User: How can a binder cover a surface where exposed hydrophobic side chains sit among charged ones that are costly to take out of water? My target is a Vibrio transcriptional antiterminator, possibly one domain of it.

Target: MISCDKYDFIELACLFKLKVSLAMLSGEQIEGVAHNTKIGADRVEYLILTHWVVDETDAKETAVRLDDIHTMSAKTPNPHFTTIHINDV

Starting minibinder, 79 residues: GKEIEKLIEELLKNPDAVYEFRRELLYHYSDSPEKEKIRKIFVKAKEEGGSKEKIREALEEVFKEFPEKAIEIAKKVLQ

Expert: It has to suit both chemistries. The target's helical face carries Asp5, Asp8 and Glu11 beside Leu12, Leu15 and Phe16, while its strands present Lys38, Ile39, Arg43 and Glu45. The binder meets them with helices 2 and 3. All structures and binding outcomes here are computed predictions, not measurements.

User: I'm thinking about p.Glu47Leu for the binder. Worth it?

Expert: Probably, yes. A large gain in binding is predicted. On binder helix 3, Glu47 lies against target Phe16 and His80, hydrogen bonding to the histidine. Leucine gives up that bond but touches both rings, which presumably prefer a nonpolar neighbor to a carboxylate. This mutant becomes the working design.

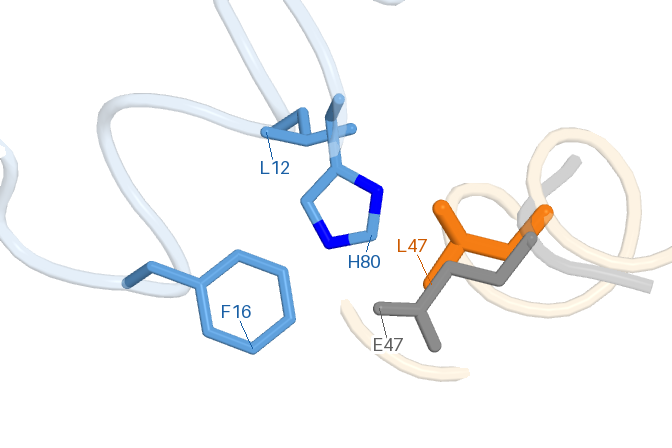
The p.Glu47Leu change is shown with the old side chain gray, the new one orange, and target Leu12, Phe16 and His80 blue. In every panel, a dashed line is a polar contact in that particular model; the discussion ignores those that don't recur across predictions.

User: Does p.Lys35Gln sacrifice binding strength?

Expert: Yes, predicted strength drops. On binder helix 3, glutamine retains lysine's hydrogen bond to target Asn36, but loses the packing there and the bond to the target's Thr37 backbone. Lysine's longer reach may matter, and it stays.

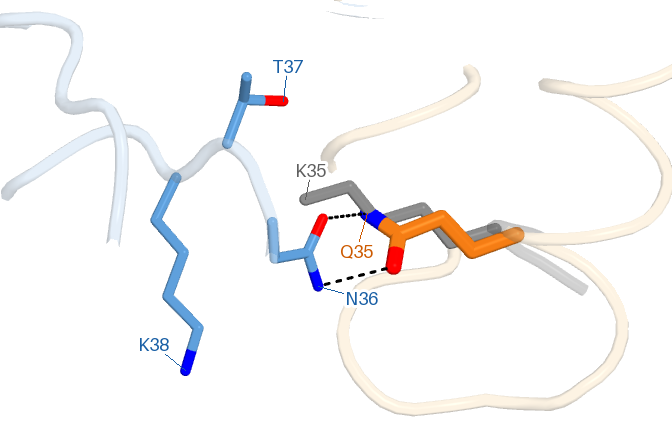
The p.Lys35Gln change appears beside target Asn36, Thr37 and Lys38.

User: Suppose p.Glu36Ile and p.Lys40Asn were present. Would this be a poorer binder?

Expert: Yes, a much poorer one is predicted. From binder helix 3, Lys40 rests on target Leu15 and Glu36 grazes it. The mutant cannot be placed reliably on the target, so its contacts are unknown and neither change can be singled out. Both are dropped.

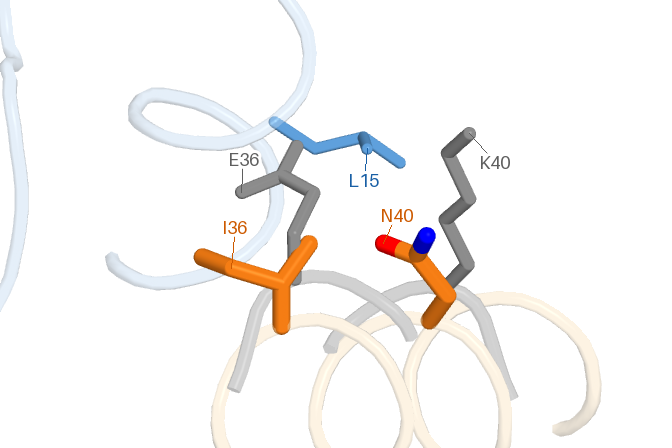
Both p.Glu36Ile and p.Lys40Asn are drawn with target Leu15.

User: After p.Lys2Glu and p.Tyr27Asn, how well does it bind?

Expert: About as well as before, the prediction suggests. Binder position 2, on helix 1, has no lasting target contact either way. On helix 2, asparagine still touches target Ile39 as tyrosine does, though that contact alone may not explain the tolerance. Neither is kept.

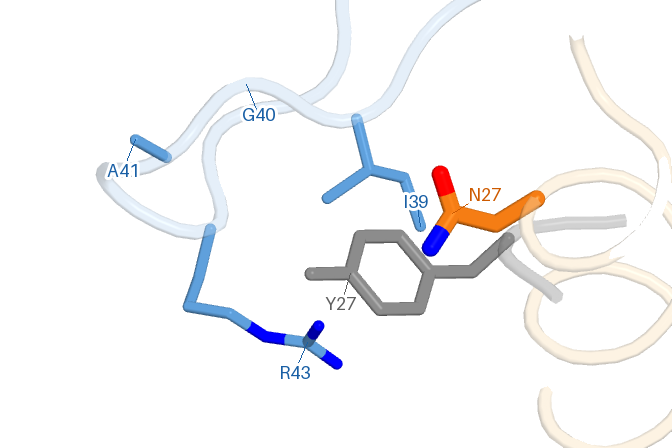
The p.Tyr27Asn change is shown near target Ile39, Gly40, Ala41 and Arg43.

User: Is p.Pro15Ile with p.Glu24Tyr a gain-of-affinity pair?

Expert: No, predicted affinity falls sharply. On binder helix 2, Pro15 brushes target Cys4 and Glu24 forms a salt bridge with target Arg43. Neither replacement holds a contact, and binder Tyr19 and Arg23 lose some of theirs. The missing bridge or altered helix geometry could be responsible, and the pair is discarded.

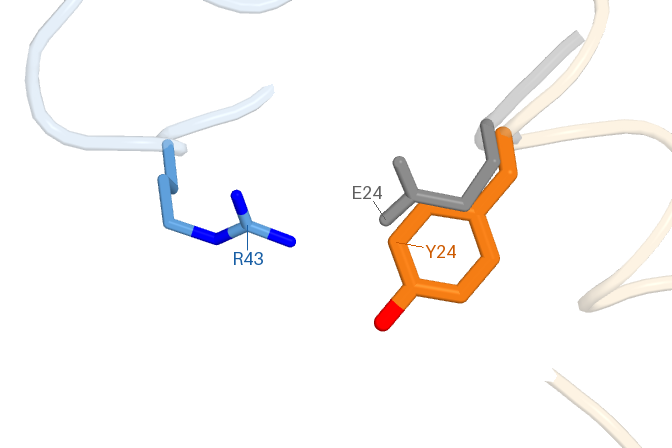
The p.Glu24Tyr change is drawn with target Arg43.

User: Would p.Val43Lys be worth making?

Expert: Probably not; binding is predicted to fall steeply. Binder Val43, on helix 3, nestles among target Glu11, Leu12 and Leu15, while the mutant has no dependable placement. A long, charged side chain probably fits badly against those leucines. Valine stays.

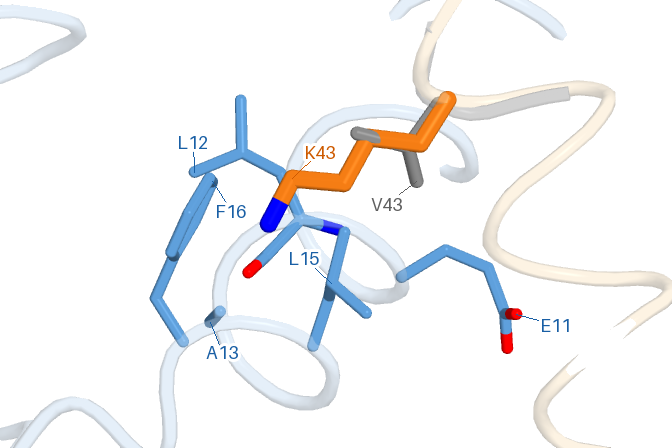
The p.Val43Lys mutant is overlaid on the working design's pose, near target Glu11, Leu12, Leu15 and Phe16.

User: Do p.Lys35Thr and p.Val43Phe sacrifice strength?

Expert: Yes, a large loss is predicted. Binder Thr35 only skims target Asn36, without lysine's hydrogen bonds. Binder Phe43 keeps target Leu12 and Leu15 but trades Glu11 for Phe16 and His80. The binder shifts, rearranging its helix 2 contacts. The ring's bulk may force that movement, though either change could contribute. Neither is retained.

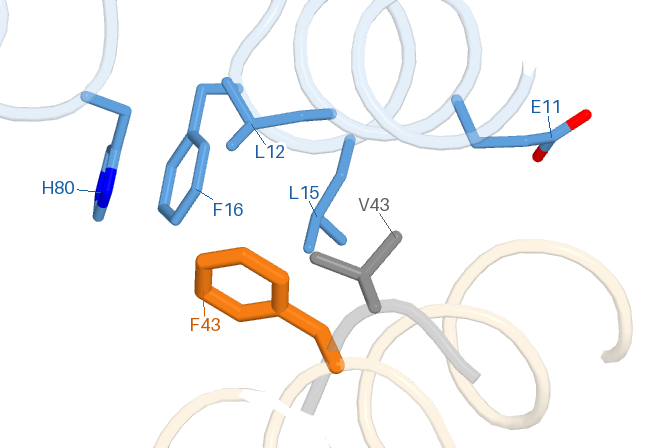
The p.Val43Phe change appears among target Glu11, Leu12, Leu15, Phe16 and His80.

User: Suppose it carried p.Arg23Asn and p.Lys46Ala. Would it bind more poorly?

Expert: Yes, far more poorly in the prediction. Binder Arg23, on helix 2, touches target Ile39, pairs with Glu45 and hydrogen bonds to the Arg43 backbone. Binder Lys46, on helix 3, pairs with target Asp5 and lies along Asp8 and Phe9. The short replacements plausibly forfeit both salt bridges, but no reliable complex emerges to show it. Both are dropped.

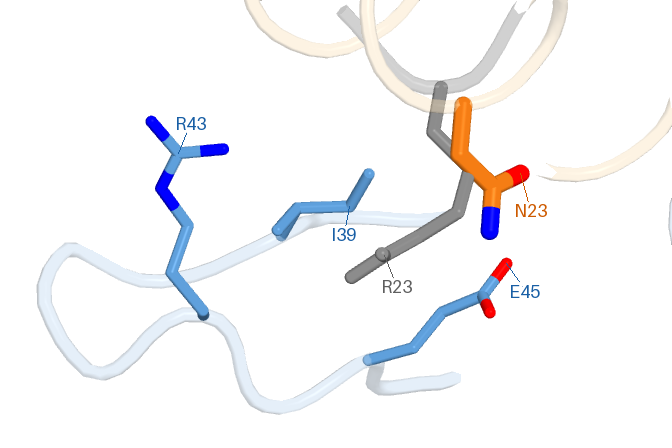
The p.Arg23Asn change is shown with target Ile39, Arg43 and Glu45.

User: After p.Arg23Glu alone, how well does it bind?

Expert: It is expected to bind much less well, and its position on the target is uncertain. An acid replaces the positive partner of target Glu45, probably turning attraction into repulsion. Arginine stays.

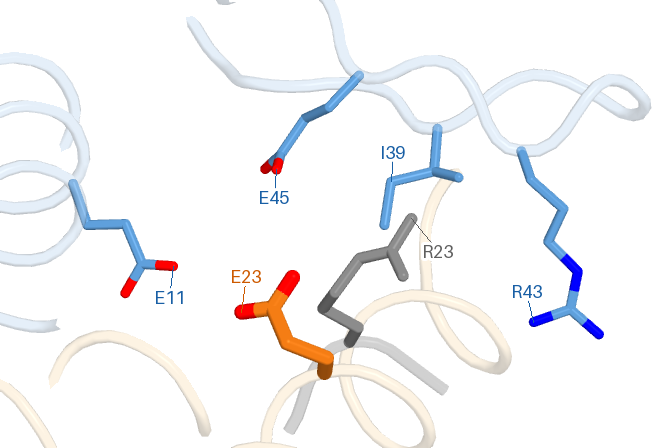
The p.Arg23Glu change is drawn near target Glu11, Ile39, Arg43 and Glu45.

User: Is p.Gly50Lys a gain-of-affinity substitution?

Expert: Yes, predicted affinity improves. Binder Gly50, in the loop after helix 3, has no persistent contact, whereas lysine forms salt bridges with target Asp5 and Asp8. Binder Lys46 gives up its own bridge to target Asp5 and picks up packing against Leu12. Extra positive charge appears to suit this acidic patch, and the change joins the working design.

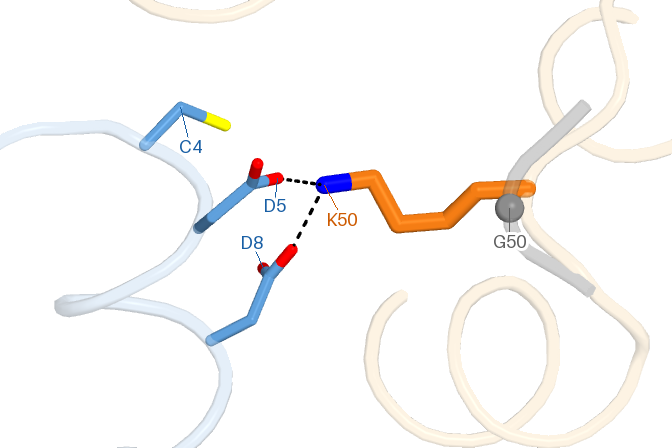
The p.Gly50Lys change appears beside target Cys4, Asp5 and Asp8.

User: I'm considering p.Lys76Tyr. Worth it?

Expert: Not for binding; little difference is expected. Binder Lys76, on helix 5, sits near the like charge of target Arg43. Tyrosine removes the lysine's charge without finding a stable contact, suggesting any repulsion costs little. It is not adopted.

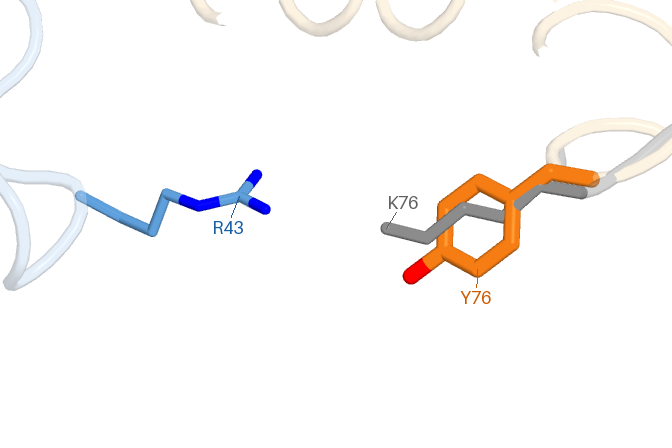
The p.Lys76Tyr change is shown with target Arg43.

User: Does p.Arg39Asn sacrifice binding strength?

Expert: Yes, predicted strength falls greatly. Binder Arg39, on helix 3, lies against target Glu11, Cys14 and Leu15, forms a salt bridge with Glu11, and hydrogen bonds to Asn36 and Thr37. Asparagine is neutral and probably too short to link the target's helix and strand this way. The mutant finds no convincing placement and is set aside.

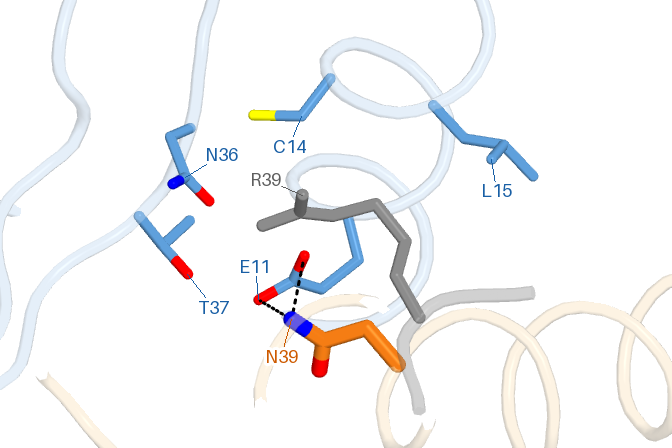
The p.Arg39Asn change is drawn among target Glu11, Cys14, Leu15, Asn36 and Thr37.

User: Suppose p.Lys46Asn were present. Would the binder be poorer?

Expert: Yes, much poorer by prediction. Binder Lys46 now runs along target Asp8, Phe9 and Leu12. Asparagine touches and hydrogen bonds to that aspartate but loses both hydrophobic neighbors, so lysine's long carbon chain seems important, perhaps alongside its charge. Lysine stays.

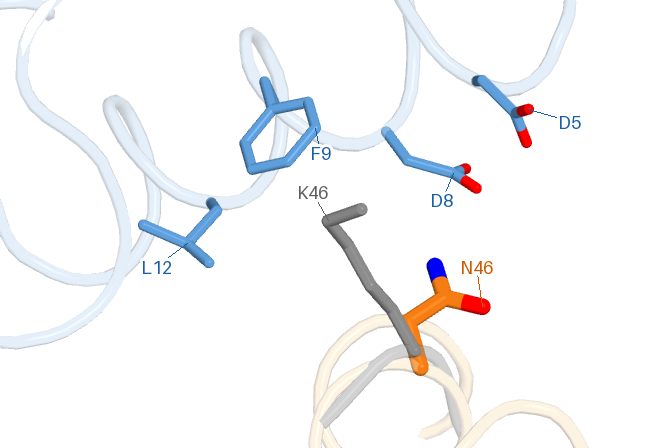
The p.Lys46Asn change appears with target Asp5, Asp8, Phe9 and Leu12.

User: After p.Tyr27Leu, how well does it bind?

Expert: Less well, according to the prediction. Binder Tyr27 now touches target Ile39 and Arg43, while leucine reaches only Ile39. The contacts don't fully explain the loss, since asparagine also touches only Ile39 and is tolerated in the earlier double mutant. Tyrosine stays.

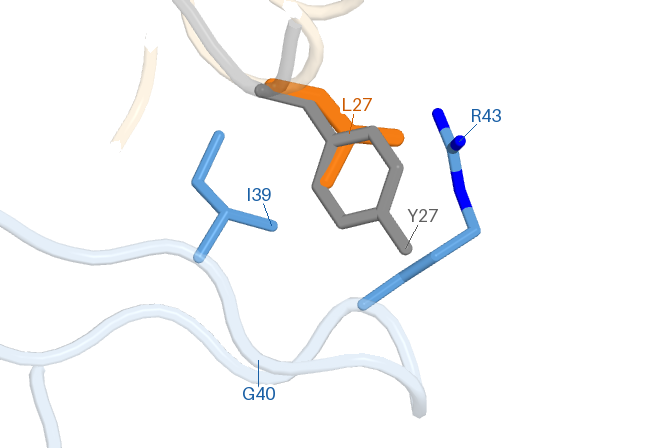
The p.Tyr27Leu change is shown near target Ile39, Gly40 and Arg43.

User: Is p.Tyr19Trp with p.Asp31Glu a gain-of-affinity pair?

Expert: Yes, modelled affinity improves. On binder helix 2, tryptophan covers target Ser3, Cys4 and Tyr7 as tyrosine does, though without the hydrogen bond to the target's Ile2 backbone. In the binder's following loop, Asp31 hardly reaches target Lys38, while the longer glutamate forms a salt bridge. The broader ring, the bridge or both may help, and both changes enter the working design.

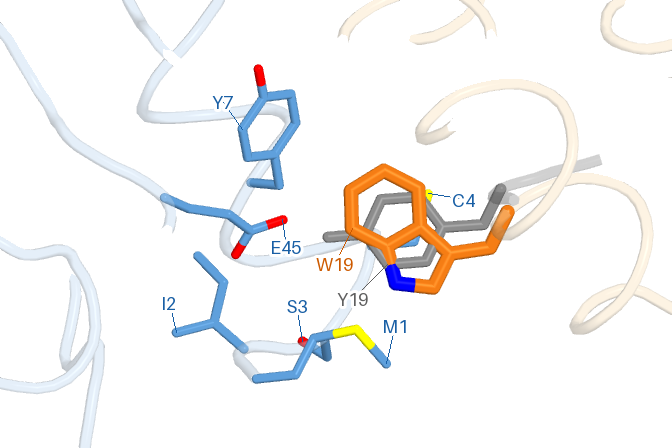
The p.Tyr19Trp change is drawn beside target Ile2, Ser3, Cys4 and Tyr7.

User: What about p.Arg39Lys with p.Leu47Met? Worth it?

Expert: Probably not; a large drop in binding is predicted. Lysine keeps the charge of binder Arg39 but lacks its branched tip, which may be needed to engage target Glu11, Asn36 and Thr37 together. Methionine is nonpolar like binder Leu47 but more flexible, and might sit differently against target Phe16 and His80. The complex is too uncertain to reveal new contacts, and either change could be responsible. Neither is kept.

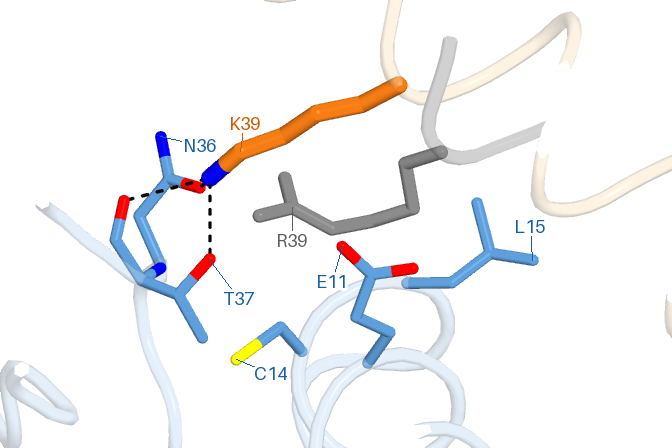
The p.Arg39Lys change is shown among target Glu11, Cys14, Leu15, Asn36 and Thr37.

User: Does p.Glu24Phe sacrifice binding strength?

Expert: Yes, predicted strength declines. Binder Phe24 leans on target Arg43 but cannot reproduce glutamate's salt bridge. Together with the earlier mutant carrying tyrosine here, this suggests the charge pair is useful. Glutamate stays.

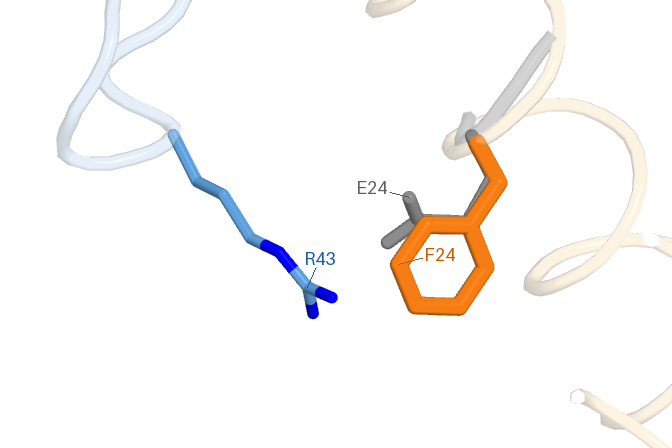
The p.Glu24Phe change appears beside target Arg43.

User: Which design comes out best overall?

Expert: The one carrying p.Tyr19Trp, p.Asp31Glu, p.Glu47Leu and p.Gly50Lys. It is predicted to bind far better than the starting design, and its interface is modelled with confidence.

Final design: GKEIEKLIEELLKNPDAVWEFRRELLYHYSESPEKEKIRKIFVKAKLEGKSKEKIREALEEVFKEFPEKAIEIAKKVLQ

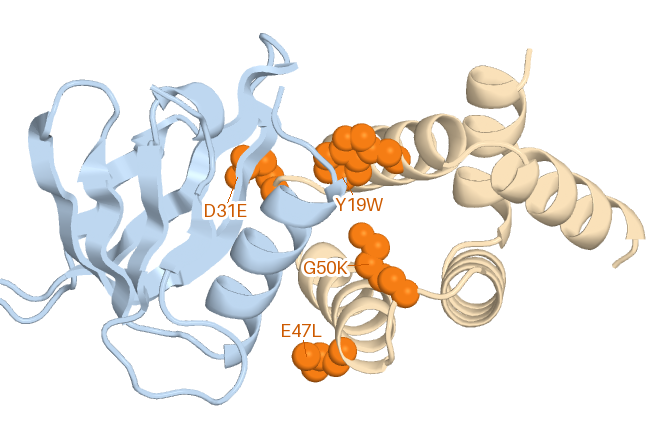
The whole final complex shows the target in pale blue and the binder in pale orange, with side chains that differ from the start as orange spheres.

User: What does this target want from a binder?

Expert: The predictions favor nonpolar side chains over the target's hydrophobic patch, with complementary charges around it. On binder helix 3, that means compact Val43 against target Leu12 and Leu15, and Leu47 against target Phe16 and His80. Long, basic side chains do well nearby: binder Arg39 links target Glu11 to Asn36 and Thr37, binder Lys35 reaches the same strand, binder Lys46 lies along target Asp8 and Phe9, and binder Lys50 pairs with target Asp5 and Asp8.

On binder helix 2, they favor arginine at 23 and an acid at 24 facing target Arg43. Binder Trp19 over target Tyr7 and binder Glu31 opposite target Lys38 are supported only as a pair. The predictions argue against an acid at binder position 23 or 47, lysine and possibly a bulky ring at 43, an aromatic at 24, leucine at 27, and shorter neutral side chains at 35, 39 or 46.